# Designing a minibinder for a DUF669 protein

A tyrosine ends the chain of the target, a DUF669 domain-containing protein from Flavobacteriales. It shares the binding site with neighbouring loops and a largely hydrophobic patch of strands.

Target sequence: MKNSQTTLVNVKELPNLHLVEASPRELSSEYWTPETPGEYKVGVVLSLKEESYTDDKTGESILLPCIIMLSQNEDQTFSTIRNGSKRLYATIESAIESGELMVESTAVRITFLGKMKNKTNQFLSDKWSVKPLIY

Starting binder sequence: STAEMLRETKEKMARFKAGEDIDPDAMIAEMKRELAKLEEGSPAGLELKFNLALFRQAKRRHEAEERARRQ

A model of the two together, with the target as the first chain:
């Protein structure tokens, strides 16, 4: 029996969402934050983004780098991954500007080389190798 | 099937790299059409998106090699 008094379009009741199957599509992506020198990923850069969020202490908006890439895993499955390194972001951005790397069109190996002390201050900077793949 | 489409796509990419007369722009267009049929973020969608990127790179390399031969 439809209950037209309670609906604009006389729709049926919402199904129990605990019982339905989920799409195989994963909407989130994992951050890749290497700690060991020599750790690497192979893939293609999908985008460079700066994401804003509000600092709870000051109320200021802060822009953080985000590199999004489509990586081939060692088992030959594929994952979308994110990385937040300012130094890697700058390297990839420069390669895009020079035409050496094209988003969605250049396969690369990105290797974390470790953290090294800056010449100009006492802080550590992450170091990266980005190499286009030849196949 | 989706698995069959992925396999056929990889085979055609290999044939292009081997020098067969395959129109790379037509192949890119077909891969984009197939990608549009797949759910974004699905395993098959991610694989096809990756293969499309590899093929674009292969096309650029081929065109550069052809320019070098004509000099």

The 71-residue minibinder meets this site mainly through its third helix. Binder residues Leu46, Glu47, Lys49 and Phe50 cover the strands around the target's Leu70 and Phe78, while later turns reach the target's Met102 to Ala107 loop and that final tyrosine, Tyr135. All structures and binding effects described here are computed, not measured. Each trial alters the working design, the best binder so far.

1. What happens with E47M and R60N in helix 3, where Glu47 rests on the target's Phe78, and Arg60 touches its Met102 and hydrogen-bonds to Ser105 and Thr106? Predicted affinity decreases sharply, and the pair is dropped. No reliable bound arrangement emerges. Asparagine may be too short to reach arginine's partners, but either mutation could be responsible.

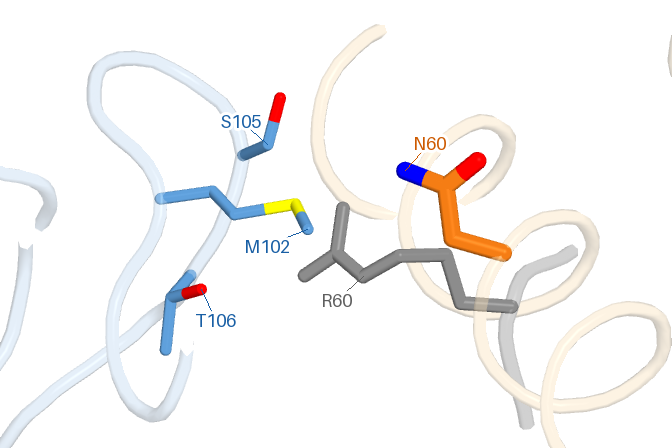
R60N overlaid on the earlier pose, with the old side chain gray, the new one orange, and target residues Met102, Ser105 and Thr106 blue. Only one of the repeated predictions is pictured each time, with dashes for its possible hydrogen bonds; a bond that most other predictions lack is treated as absent in the text.

2. How do the loop mutations E39F and E40W fare, given that Glu39 hydrogen-bonds to the target's Ser23 and both glutamates touch its Arg25, Glu40 through a salt bridge? They are predicted to be tolerated, with no gain, and are not kept. Phe39 lies against the target's Leu27, which Trp40 only grazes. The original polar contacts appear replaceable.

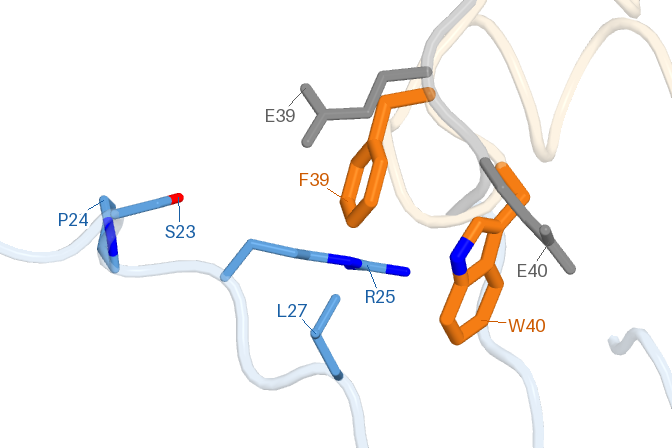
E39F and E40W beside the target's Ser23, Arg25 and Leu27.

3. In helix 3, Leu54 contacts the target's Tyr135 through packing and a backbone hydrogen bond, while Arg61 brushes Ile134 and Tyr135. What do L54W and R61F do? The variant is predicted to bind worse and is set aside. Trp54 still touches Tyr135 but lacks the hydrogen bond, and Phe61 finds no lasting partner. Contacts with the target's Arg25 and Gly43 also lapse, suggesting that the binder shifts.

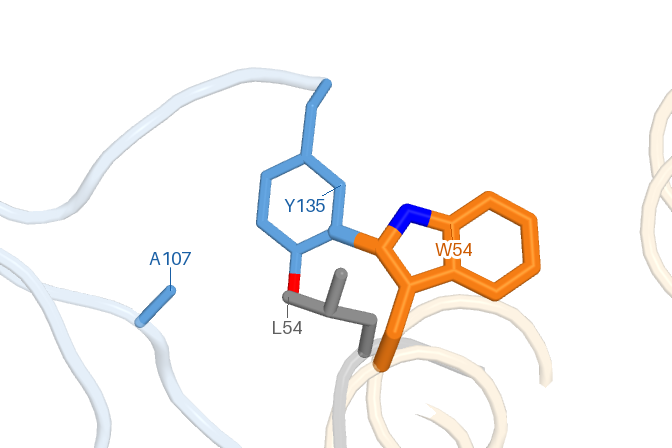
L54W with the target's Ala107 and Tyr135.

4. What follows from K32E and Q57N, when Lys32 in helix 2 has no steady partner and Gln57 in helix 3 hydrogen-bonds to the target's backbone at Ala107 and Leu133? Predicted affinity is essentially unchanged, so the working design stays. Asn57 bonds to the target's Ser105 and Tyr135 instead, which may offset the lost bonds.

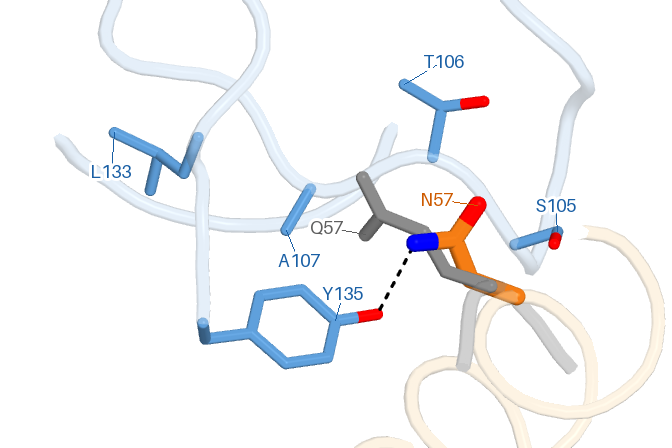
Q57N among the target's Ser105, Ala107, Leu133 and Tyr135.

5. Ala53 in helix 3 nestles against the target's Val44 and Glu104, and Leu54 against its Tyr135. How does the binder respond to A53Y and L54I? The modelled interface deteriorates severely, leaving no dependable pose, and both are discarded. A tyrosine ring plausibly overfills the alanine's space, though isoleucine may contribute.

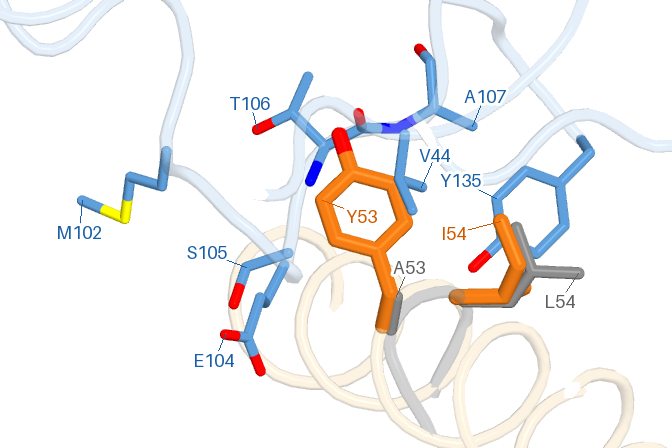
A53Y and L54I overlaid on the earlier pose, near the target's Val44, Glu104 and Tyr135.

6. What about E39F with L54V, replacing the glutamate beside the target's Ser23 and Arg25 and the leucine on its Tyr135? This pair is predicted to weaken binding and is not adopted. Phe39 makes no stable contact, and Val54 touches Tyr135 without the backbone hydrogen bond. Since E39F is part of a neutral pair in trial 2, suspicion falls on valine, which suits helices less well than leucine.

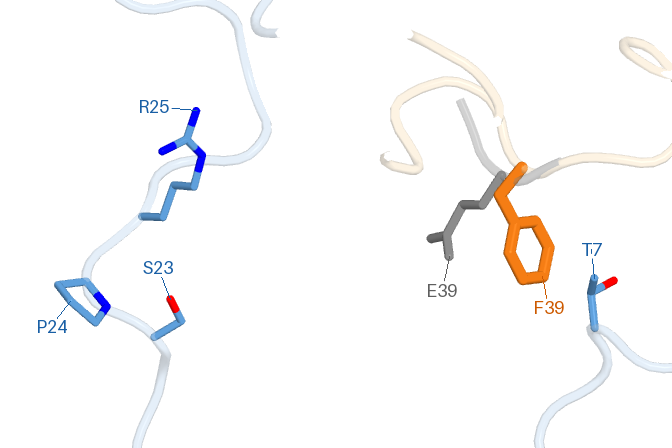
E39F near the target's Ser23, Pro24 and Arg25.

7. Where do E40H and L54F lead, starting from Glu40's salt bridge to the target's Arg25 and Leu54's hold on its Tyr135? Predicted affinity decreases, and the starting design remains. His40 merely leans on Arg25. Phe54 reaches the target's Ala107 as well as Tyr135, but its backbone hydrogen bond disappears, as do the bonds from the binder's Gln57 to Ala107 and Leu133. The ring may unseat this part of the helix.

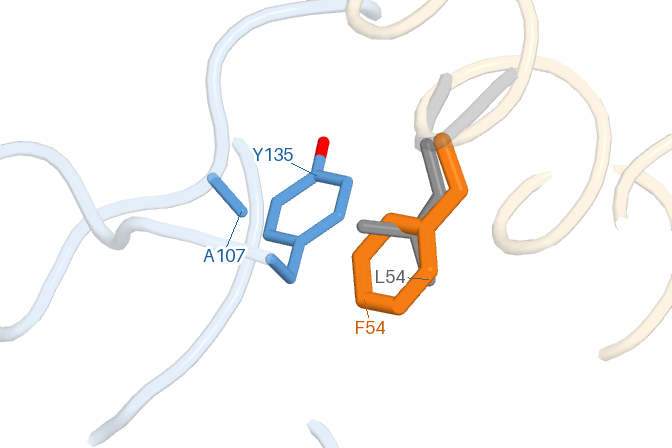
L54F beside the target's Ala107 and Tyr135.

8. Gly41 in the binder's loop skims the target's Arg25, and Pro43, at the start of helix 3, has no regular contact. What comes of G41Y and P43Y? They are predicted to be very damaging and are rejected. The binder cannot be placed with confidence. Glycine and proline often shape turns, so replacing them may distort the entry to the helix.

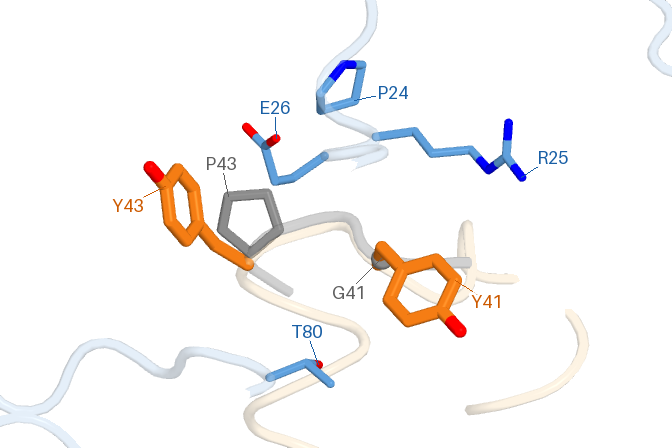
G41Y and P43Y with the target's Pro24, Arg25, Glu26 and Thr80.

9. Does A68R matter, at a position late in helix 3 where alanine has no steady target contact? The variant is predicted to bind better and becomes the working design. Arg68 has no steady partner either, although the binder's Gln57 now touches the target's Thr106. The contacts do not clearly explain the gain.

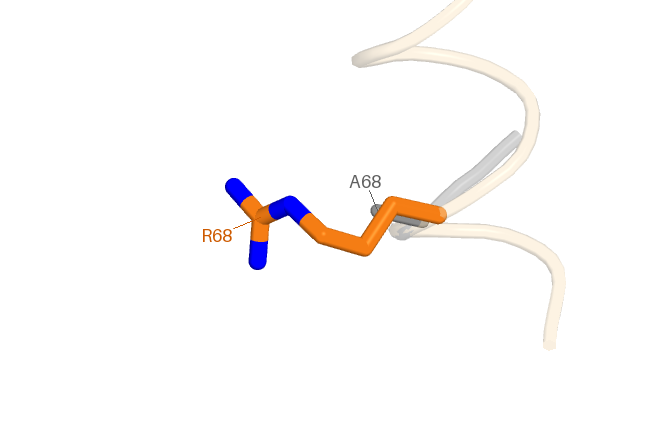
A68R, with no target residue near enough to draw.

10. Lys17 in helix 1 now grazes the target's Tyr135, while Gln57 touches its Thr106 and hydrogen-bonds to Ala107 and Tyr135. What is the effect of K17E and Q57G? The modelled interface improves, and both are carried forward. Glu17 has no stable contact, and Gly57 only brushes Ser105 and Tyr135. The binder's Ala53 gains packing with Ser105, and its Arg61 with Tyr135, while some other contacts fade. Removing the glutamine side chain may let the helix settle differently, but neither mutation is tested alone.

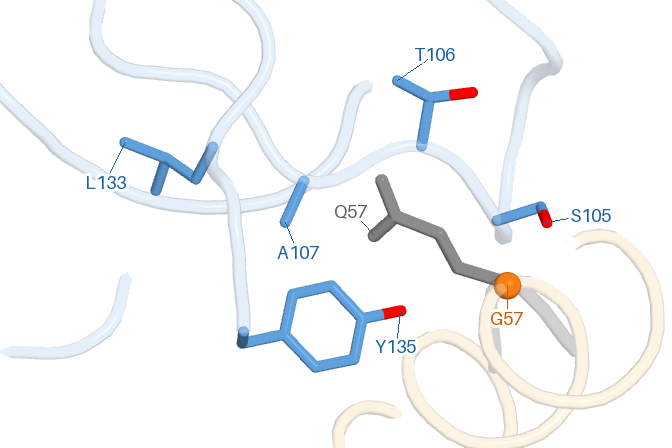
Q57G among the target's Ser105, Thr106, Ala107 and Tyr135.

11. How do A53I and A58L play out in helix 3, where Ala53 meets the target's Val44 and Ser105 and Ala58 just reaches its Tyr135? Predicted affinity decreases greatly, and neither is retained. Ile53 adds contact with the target's Glu104, and Leu58 sits against Tyr135. However, the binder's Arg56 loses its hydrogen bond and salt bridge to Glu104 and its packing with Ser105. Extra bulk at position 53 may displace it.

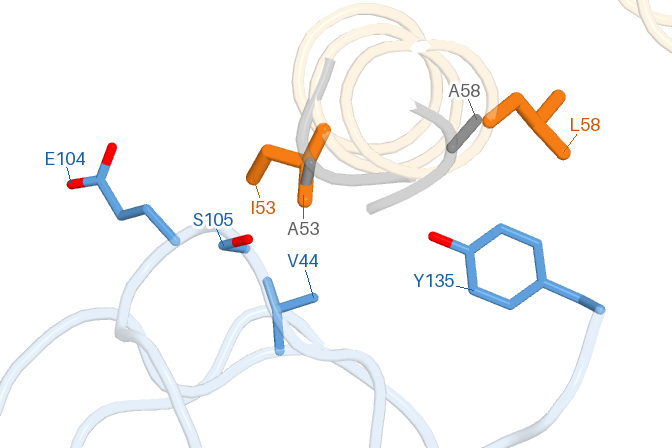
A53I and A58L with the target's Val44, Glu104, Ser105 and Tyr135.

12. What if A53R and G57M replace that same alanine, on the target's Val44 and Ser105, and the glycine skimming its Ser105 and Tyr135? The variant is predicted to bind far worse and is abandoned. It has no trustworthy pose to inspect, but crowding at position 53 would fit all three larger residues tried there.

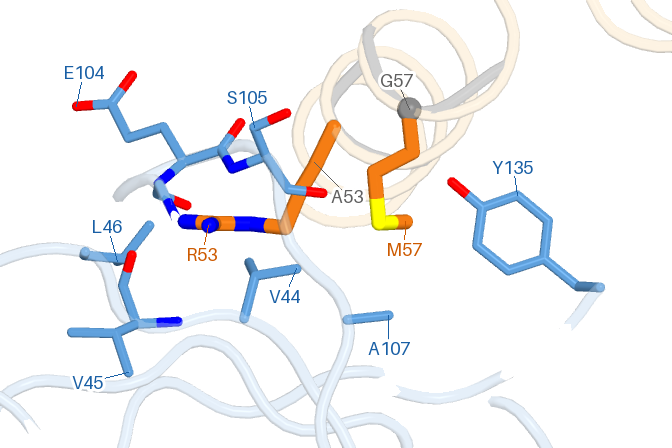
A53R and G57M overlaid on the earlier pose, near the target's Val44, Glu104, Ser105 and Tyr135.

13. Glu40 now only brushes the target's Arg25, while Phe50 in helix 3 lies among its Gly43, Leu70, Gln72 and Phe78. What do E40Y and F50V bring? They are predicted to weaken binding drastically and are dropped. No convincing complex forms in the model. Because position 40 accepts an aromatic residue in trial 2, the likelier cause is that valine cannot fill the ring's place.

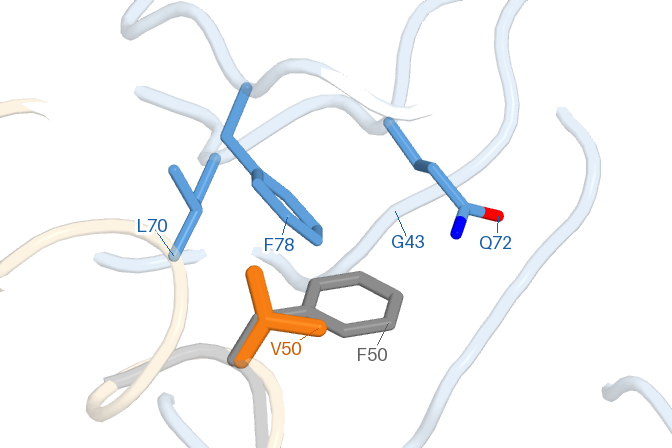
F50V overlaid on the earlier pose, among the target's Gly43, Leu70, Gln72 and Phe78.

14. What does E39V do alone, replacing a glutamate that hydrogen-bonds to the target's Ser23 and lies along its Arg25? Predicted affinity holds about level, and Glu39 stays. Val39 scarcely reaches Arg25, again suggesting that this position's contacts contribute little.

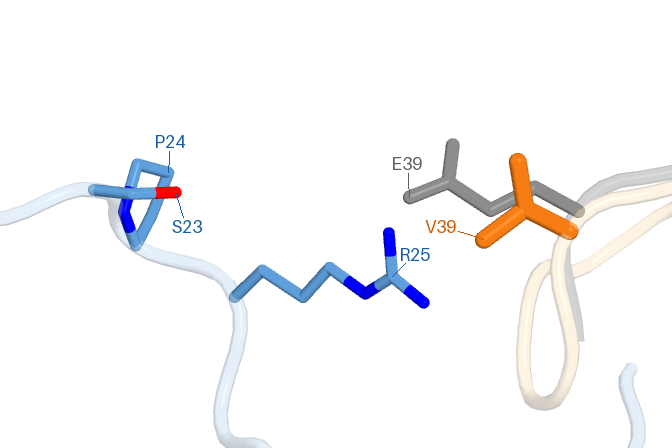
E39V beside the target's Ser23, Pro24 and Arg25.

15. And F50E alone, at the ring surrounded by the target's Gly43, Leu70, Gln72 and Phe78? This mutation is predicted to be highly damaging, with no reliable pose, so Phe50 remains. Glutamate probably both sacrifices the ring's packing and brings a charge onto a largely nonpolar surface.

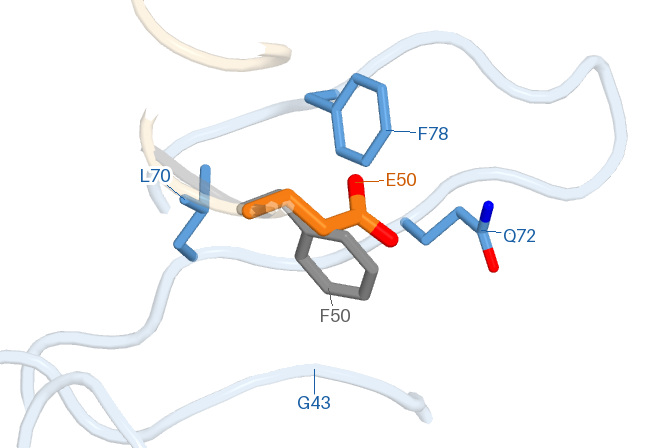
F50E overlaid on the earlier pose, with the target's Gly43, Leu70, Gln72 and Phe78.

16. What results from E17K and A58M, when Glu17 has no steady partner and Ala58 lightly touches the target's Tyr135? Predicted affinity increases, and both join the working design. The restored Lys17 and the new Met58 each pack against Tyr135, and the binder's Ala53 regains contact with the target's Glu104. Flexible methionine and lysine both suit an aromatic neighbour, so either or both may account for the gain.

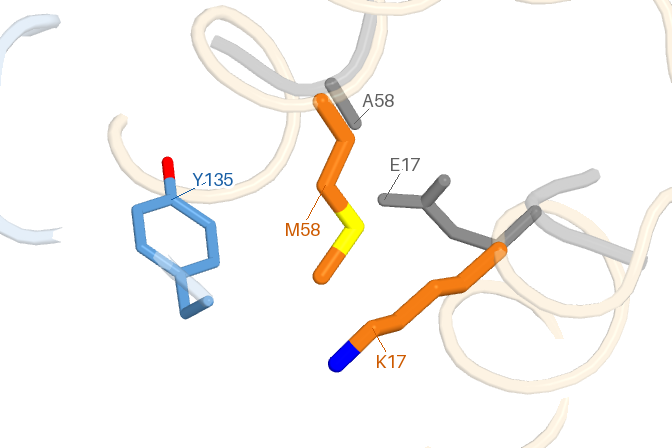
A58M and E17K with the target's Tyr135.

The best design overall is the one from trial 16. It differs from the start by Q57G, A58M and A68R, has a confidently modelled interface, and is predicted to bind far better.

Final binder sequence: STAEMLRETKEKMARFKAGEDIDPDAMIAEMKRELAKLEEGSPAGLELKFNLALFRGMKRRHEAEERRRRQ

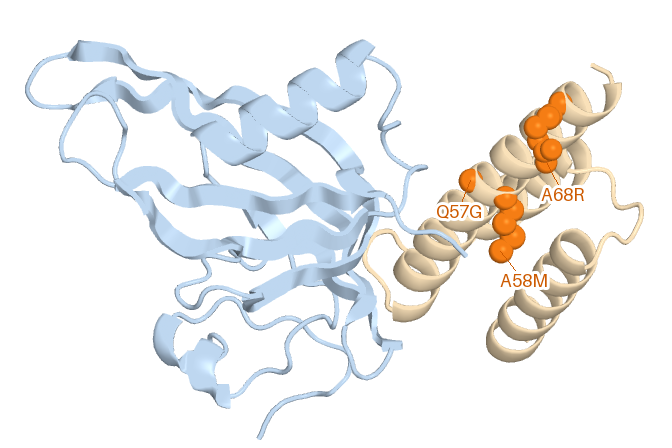
The whole final complex, with the target pale blue, the binder pale orange, and side chains that differ from the start as orange spheres.

For this target, the predictions favor a helix that sets Phe50 into the strand patch, supported by Leu46, Glu47 and Lys49. They favor a small alanine at binder position 53, with Arg56 and Arg60 bonding to the target's Glu104 to Thr106 stretch. Around the target's Tyr135, the preferred set is Lys17, Leu54, Met58 and Arg61, with glycine at 57. Arg68 helps for unclear reasons, while binder positions 39 and 40 appear permissive.

The clearest thing to avoid is a negative charge in place of Phe50. The predictions also disfavor valine there, bulk at 53, aromatic or beta-branched residues at 54, a shorter side chain at 60, and tyrosines at 41 and 43, although each of those lessons rests on paired mutations.